The target is a DUF4783 domain-containing protein from a Crocinitomicaceae bacterium.

Target sequence: MKFLFTLFFIFPLFLKSDFPYEKIKQAFELNDSKKIALMCKDKVLINIMGKENVYSQSQANLVLKDFFKRKPGSSFKFFFKGQDTVKKTKQLPDGSFAIGNYKSKNSEFRVTIHLKKMSNEFKIESLIIELS

Starting nanobody, numbered sequentially along the chain: QVQLVESGGGLVQAGGSLRLSCAASGFTFRKSIVWWYRQAPGKEREWVAAIRVKPDIPWYADSVKGRFTISRDNAKNTVYLQMNSLKPEDTAVYYCNVFRFLKPDSYAQYWGQGTQVTVSA

Folding the sequences together gives this model.
């Protein structure tokens, strides 16, 4: 308990309340399509280089696995994290738009992710991957 | 000089409709995301609708799904928010925000001055 209050300046905001930015970053860095798919809603809009569909989680895993097979990489950085609600209070917003840069050899991809609050967690509602 | 000008706000009765416009000058909407936000007096600013440009993908807040439609007109360099079945709860200043992608991993962000929407019972 006291460790959590020592981390009050850091940990409570860090651990349990938040959008899964670090998990998403790590999943892209590891080309972990299954981890990304498990963070998706039951139906997720995925657009990869202009090809758009609404997928189940299992289908999202397959299409992302194919993307990582064709475009392997180990570098991902968010350069924008926006909130669906701009809050002046400590309350967390209902969603986030986040945009990152994924690097694969000679190609760079802009990854746009819309996260939505779902009961007790944040899920990916849409994922757009486009050549930068 | 980049400018965003919102227009189309006004007073309307509940159940009515308004169309807001966000006109850009000094850049094109290509390679951008356009948001509509709103802020009622004493409340936090909240996102209402967004459109990702090329490919054109719209998103809506749950409170407005089925009532509001975001669209754009390339020729006029303008994004629209069609607001139908308006409720008093929709009363707010509506702001256009543009997120313009810059290569490779950077952006510029611009805000309009806002337009008032008032929905009376």
């Amino acid at each position: 308990m006291k460790f959590l209050f020592t981390l009050f300046f850091i940990f409570p905001l860090f651990l349990k309340s938040d959008f899964p930015y670090e998990k998403i970053k790590q999943a892209f860095e590891l080309n972990d399509s299954k981890k990304i798919a498990l963070m998706c809603k039951d139906k997720v809009l995925i657009n990869i280089m202009g090809k758009e569909n609404v997928y189940s989680q299992s289908q999202a895993n397959l299409v992302l696995k194919d993307f990582f097979k064709r475009k392997p990489g180990s570098s991902f950085k968010f350069f924008f994290k926006g909130q669906d609600t701009v809050k002046k209070t400590k309350q967390l917003p209902d969603g986030s738009f986040a945009i990152g840069n994924y690097k694969s050899k000679n190609s760079e991809f802009r990854v746009t992710i819309h996260l939505k609050k779902m009961s007790n967690e944040f899920k990916i509602e849409s994922l757009i991957i486009e050549l930068s | 000089q980049v400018q965003l000008v919102e227009s189309g706000g006004g007073l309307v009765q509940a159940g009515g409709s308004l169309r807001l416009s966000c006109a850009a000058s000094g850049f094109t909407f290509r390679k951008s995301i356009v948001w509509w936000y709103r802020q009622a007096p004493g409340k936090e600013r909240e996102w209402v609708a967004a459109i990702r440009v090329k490919p054109d993908i719209p998103w809506y807040a749950d409170s407005v799904k089925g009532r509001f439609t975001i669209s754009r007109d390339n020729a006029k360099n303008t994004v629209y928010l069609q607001m139908n079945s308006l409720k008093p709860e929709d009363t707010a200043v509506y702001y256009c925000n543009v997120f313009r992608f810059l290569k490779p991993d950077s952006y510029a962000q611009y805000w309009g001055q806002g337009t008032q929407v008032t929905v009376s019972a």

All structures and effects described here come from comparing computer predictions, not from measurements.

## Position 107

What does glycine in place of the binder's Tyr107 do? This CDR3 tyrosine rests against the target's Phe79 and Phe80.

The mutation is predicted to destabilize the complex severely, leaving no reliable binding pose. Glycine has no side chain, so the likely cost is lost aromatic packing. The starting design remains the parent, the best design so far.

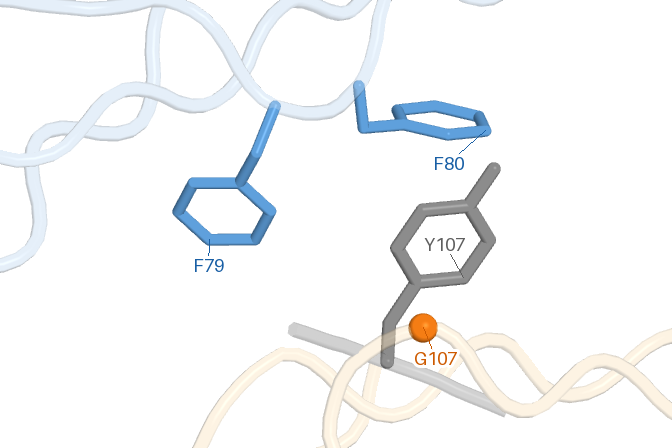
Glycine (orange) in place of Tyr107 (gray), overlaid on the parent's pose, with target Phe79 and Phe80 (blue). These views use one predicted model apiece and draw its polar contacts as dashes; the text follows the consensus of the predictions, so the two can differ.

## Positions 99 and 103

How does the binder fare with leucine in place of Phe99 and serine in place of Lys103? In CDR3, Phe99 contacts the target's Phe80 and Ile99, while Lys103 has no consistent partner.

Together they are predicted to stabilize the complex, and this variant becomes the parent. Leu99 keeps both contacts, and Ser103 grazes the target's Arg110. Leucine may fit the hydrophobic patch more comfortably, but neither mutation can be credited alone.

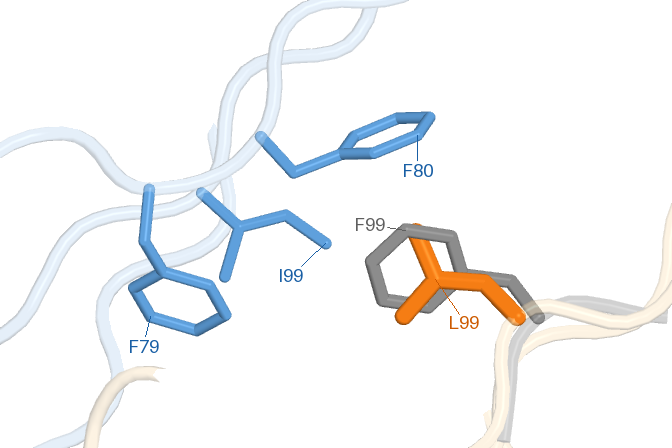
Leucine in place of Phe99, with target Phe79, Phe80 and Ile99.

## Positions 101 and 104

What if CDR3 carries arginine in place of Phe101 and leucine in place of Pro104? The phenylalanine lies against the target's Phe79, Ile99 and Arg110, and the proline against its Glu108 and Ser132.

Strong destabilization is predicted, and the parent stays. No dependable pose emerges. Arginine may be repelled by the target's Arg110, and losing proline may loosen the loop, but the effects cannot be separated.

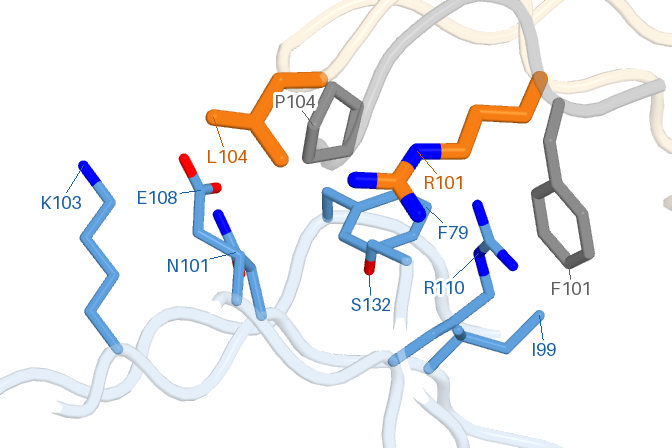
Arginine and leucine in place of Phe101 and Pro104, overlaid on the parent's pose, with target residues including Phe79, Ile99, Glu108 and Arg110.

## Position 105

What comes of proline in place of Asp105? This CDR3 aspartate touches the target's Phe79 and Asn101.

Proline is predicted to destabilize the complex and is dropped. It keeps the Phe79 contact but loses Asn101, whose amide probably prefers a polar neighbor. Among other shifts, binder Glu44 loses a hydrogen bond to the backbone of target Lys88.

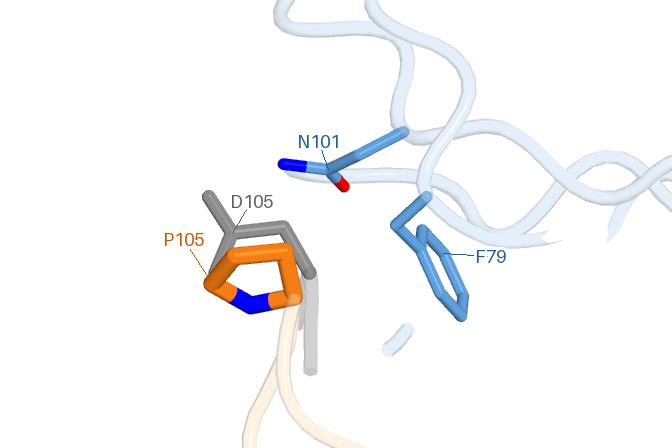
Proline in place of Asp105, with target Phe79 and Asn101.

## Position 104

How does tyrosine in place of the binder's Pro104 compare? The proline sits against the target's Glu108 and Ser132.

The complex is predicted to be destabilized, so proline stays. Tyrosine reaches the same two residues, and the contacts do not explain the difference. Proline's rigid backbone may help shape CDR3.

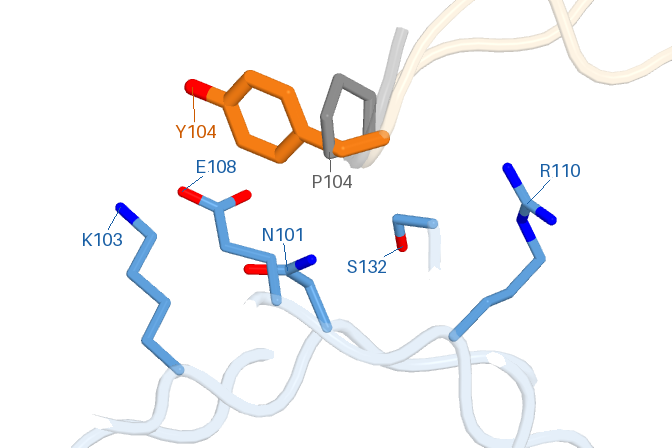
Tyrosine in place of Pro104, with target residues including Asn101, Glu108 and Ser132.

## Positions 106 and 109

What happens with phenylalanine in place of both Ser106 and Gln109? These CDR3 residues only brush the target's Phe79 and Phe80, respectively.

The pair is predicted to destabilize the complex greatly and is discarded. The binder can no longer be placed with confidence. Two added rings may crowd the loop, though either could be chiefly responsible.

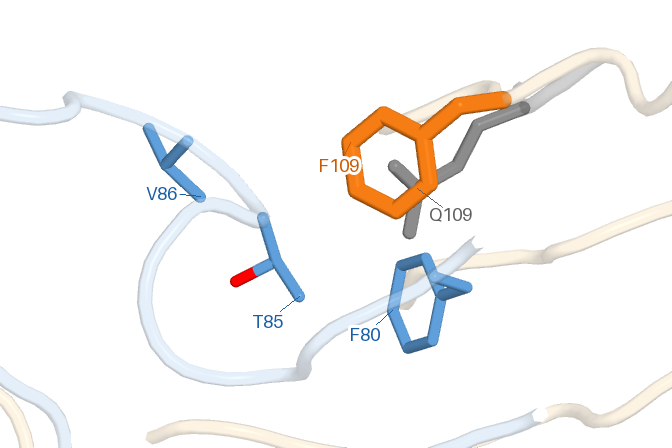
Phenylalanine in place of Gln109, with target Phe80, Thr85 and Val86.

## Position 106

What about tryptophan in place of the binder's Ser106, which makes only glancing contact with the target's Phe79?

This mutation is predicted to destabilize the complex, and serine is retained. Despite its size, tryptophan still only skims Phe79. Binder Trp47 loses a backbone hydrogen bond to target Asp84, while binder Asp62 gains a salt bridge to target Lys116 but nears the like-charged Asp94. Bulk here seems to shift the binder without adding useful packing.

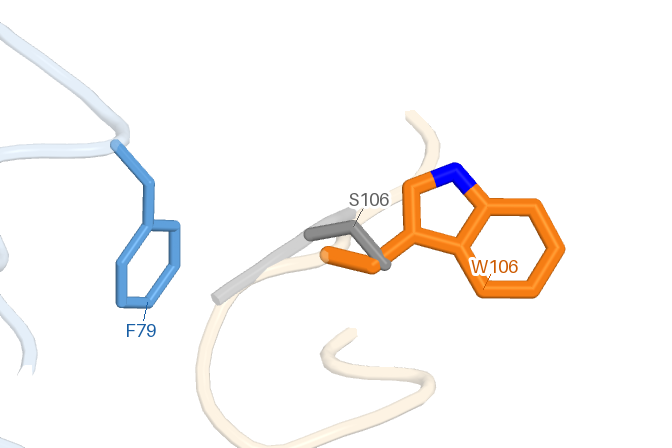
Tryptophan in place of Ser106, with target Phe79.

## Position 99

What is the effect of lysine in place of the binder's Leu99? The leucine nestles against the target's Phe80 and Ile99.

Lysine is predicted to destabilize the complex sharply, so the parent stands. With no trustworthy pose, the new contacts are unknown. Burying a charge against two hydrophobic side chains is the probable penalty.

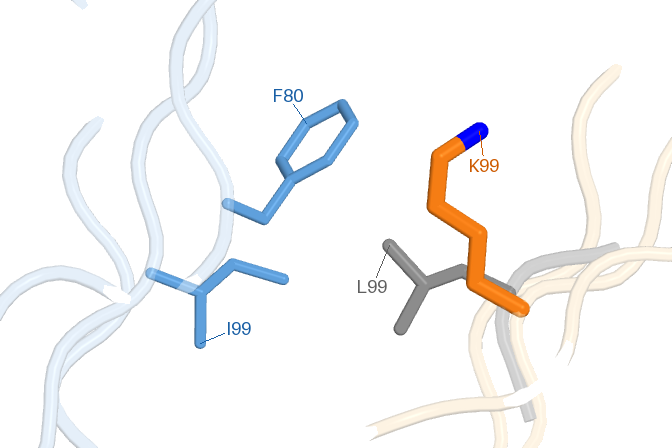
Lysine in place of Leu99, with target Phe80 and Ile99.

## Position 52

How does the complex respond to tyrosine in place of Arg52? This CDR2 arginine forms a salt bridge with the target's Glu130 and lies near its positively charged Arg110.

Tyrosine is predicted to stabilize the complex and joins the parent. It hydrogen bonds to the target's Arg110 and Glu130 and lies against Thr112, Ile128 and Glu130. Elsewhere, binder Asp62 gains a salt bridge to target Lys116. The benefit plausibly comes from removing charge repulsion while adding packing and keeping a polar link to Glu130.

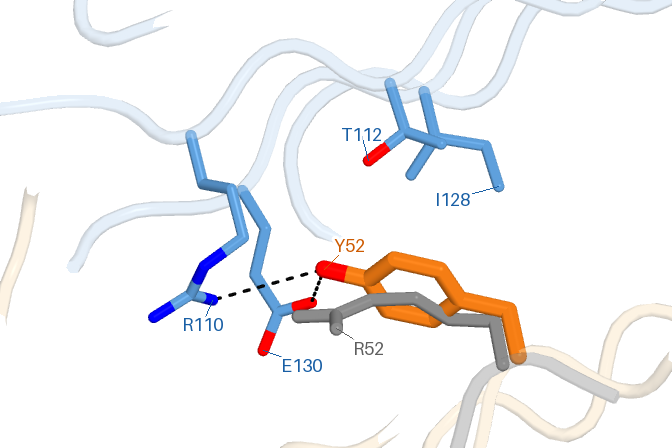
Tyrosine in place of Arg52, with target Arg110, Thr112, Ile128 and Glu130.

## Position 105 alongside Tyr52

What does proline in place of Asp105 do in this new parent? The aspartate still meets the target's Phe79 and Asn101.

Again it is predicted to destabilize the complex and is left out. Proline touches only Phe79, and the neighboring binder Pro104 loses both its backbone hydrogen bond to target Asn101 and its contact with Glu108. Consecutive prolines may bend the loop away from these partners.

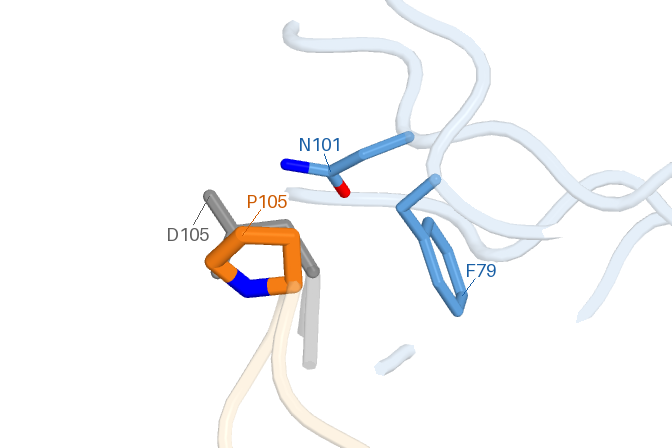
Proline in place of Asp105, beside target Phe79 and Asn101.

## Position 55

What follows from leucine in place of Pro55? This CDR2 proline lightly touches the target's Asn47 and Glu130.

The prediction is a stabilized complex, and leucine is carried forward. Its own contacts with the target's Asn47, Ile128 and Glu130 are faint. However, binder Lys54 gains packing and a salt bridge with Glu130, and binder Ile57 reaches target Glu52, although binder Phe101 and Asp105 lose target Phe79. Removing proline may let CDR2 settle differently, making the benefit indirect.

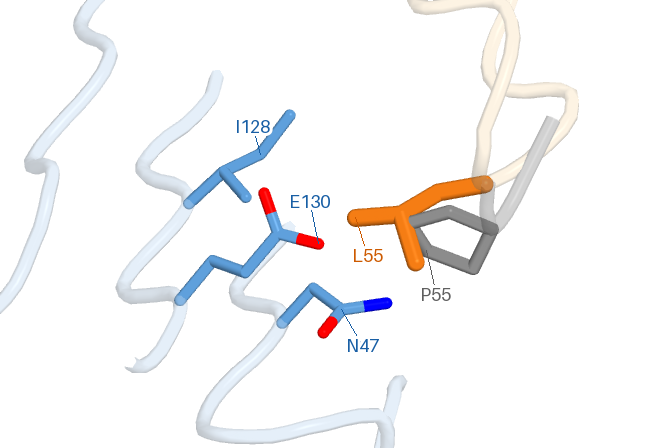
Leucine in place of Pro55, with target Asn47, Ile128 and Glu130.

## Position 52 alongside Leu55

How does tryptophan in place of the binder's Tyr52 perform? Tyrosine contacts the target's Thr112 and Ile128 and hydrogen bonds to Glu130.

Tryptophan is predicted to destabilize the complex, so tyrosine remains. The new ring keeps Ile128 and the hydrogen bond, but loses Thr112 and leans on Glu130, against which binder Lys54 no longer packs. The larger ring may fit this space less well.

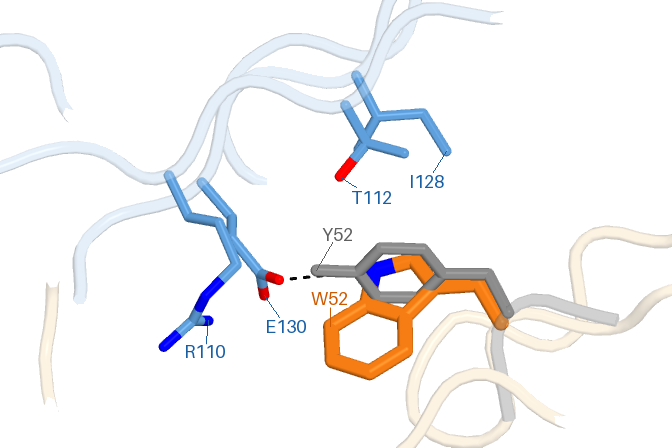
Tryptophan in place of Tyr52, with target Arg110, Thr112, Ile128 and Glu130.

## Positions 50 and 54

What if CDR2 has phenylalanine in place of Ala50 and leucine in place of Lys54? Alanine touches the target's Phe97, while lysine lies against its Glu130 in a salt bridge.

The combination is predicted to destabilize the complex heavily and is not kept. Phe50 still meets Phe97, but Leu54 hardly reaches Glu130 and cannot pair with its charge. Binder Trp35 loses target Phe80, and binder Trp59 loses target Phe97 and His114. Crowded tryptophans and the missing salt bridge could both contribute.

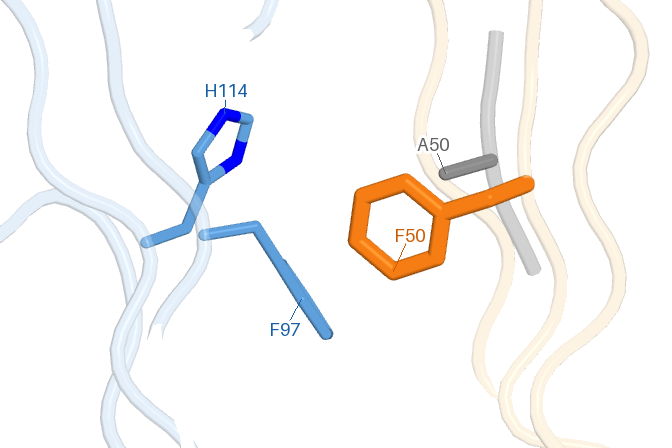
Phenylalanine in place of Ala50, with target Phe97 and His114.

## Position 105 alongside Leu55

What does asparagine in place of the binder's Asp105 do? In this parent, the aspartate contacts the target's Asn101.

Predicted stability is essentially unchanged, and the parent is retained. Asparagine keeps that contact, suggesting that shape and polarity matter more here than charge. Binder Tyr52 and Lys54 lose packing against target Thr112 and Glu130, respectively, so those contacts alone seem not to be decisive.

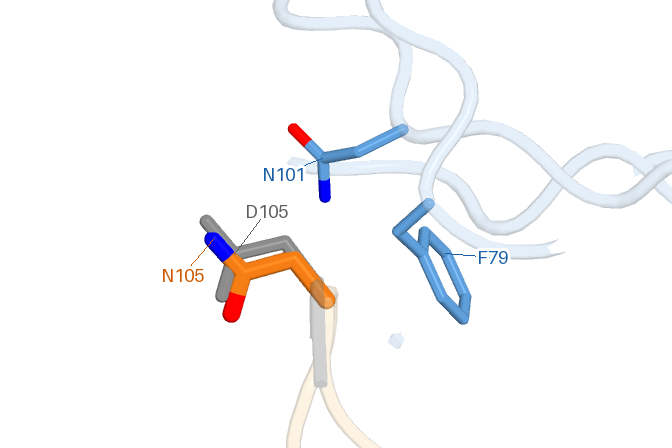
Asparagine in place of Asp105, with target Phe79 and Asn101.

## Position 99 revisited

What results from tyrosine in place of the binder's Leu99, which still rests on the target's Phe80 and Ile99?

A large destabilization is predicted, and leucine stays. The variant has no convincing pose. Since phenylalanine is accommodated in the starting design, the likely trouble is tyrosine's hydroxyl, which adds length and polarity at a hydrophobic site.

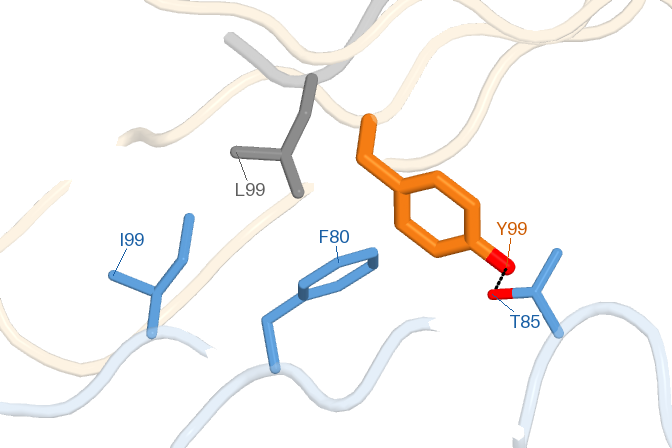
Tyrosine in place of Leu99, with target Phe80, Thr85 and Ile99.

## What does this target want from a binder?

The best design carries tyrosine in place of Arg52, leucine in place of both Pro55 and Phe99, and serine in place of Lys103. Together these are predicted to stabilize the complex greatly relative to the start, with a confidently modelled interface.

Final sequence: QVQLVESGGGLVQAGGSLRLSCAASGFTFRKSIVWWYRQAPGKEREWVAAIYVKLDIPWYADSVKGRFTISRDNAKNTVYLQMNSLKPEDTAVYYCNVLRFLSPDSYAQYWGQGTQVTVSA

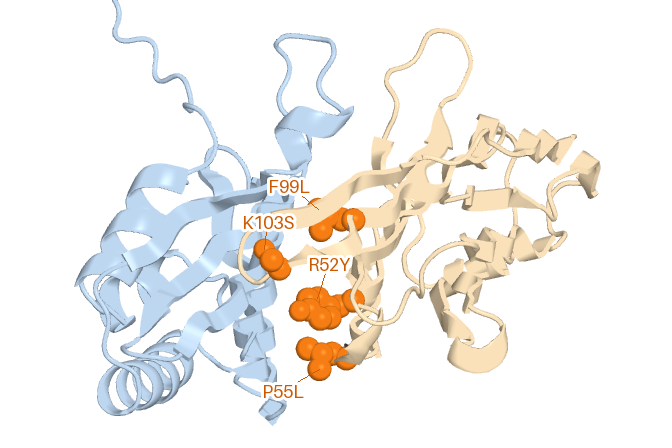
The whole final complex, with the target pale blue, the binder pale orange and the mutated side chains as orange spheres.

The predictions favor hydrophobic cover over the target's strands. Binder Trp35, Trp47, Ala50 and Trp59 surround target Phe97, while binder Leu99, Phe101 and Tyr107 cover the patch formed by target Phe79, Phe80 and Ile99. Position 99 appears to need a nonpolar side chain, and position 107 does far better with its ring than with glycine.

Near the target's Arg110 and Glu130, they favor a neutral, hydrogen-bonding tyrosine at binder position 52 over arginine or tryptophan, and leucine over proline at 55, with Lys54 pairing with Glu130. In CDR3, they favor proline at 104, a small residue at 106, and aspartate or asparagine at 105, beside target Asn101.

They disfavor lysine or tyrosine at binder position 99, proline at 105 and large rings at 104 or 106. Replacing Phe101, Ala50, Lys54 or Gln109 also looks risky, although that evidence comes only from paired mutations.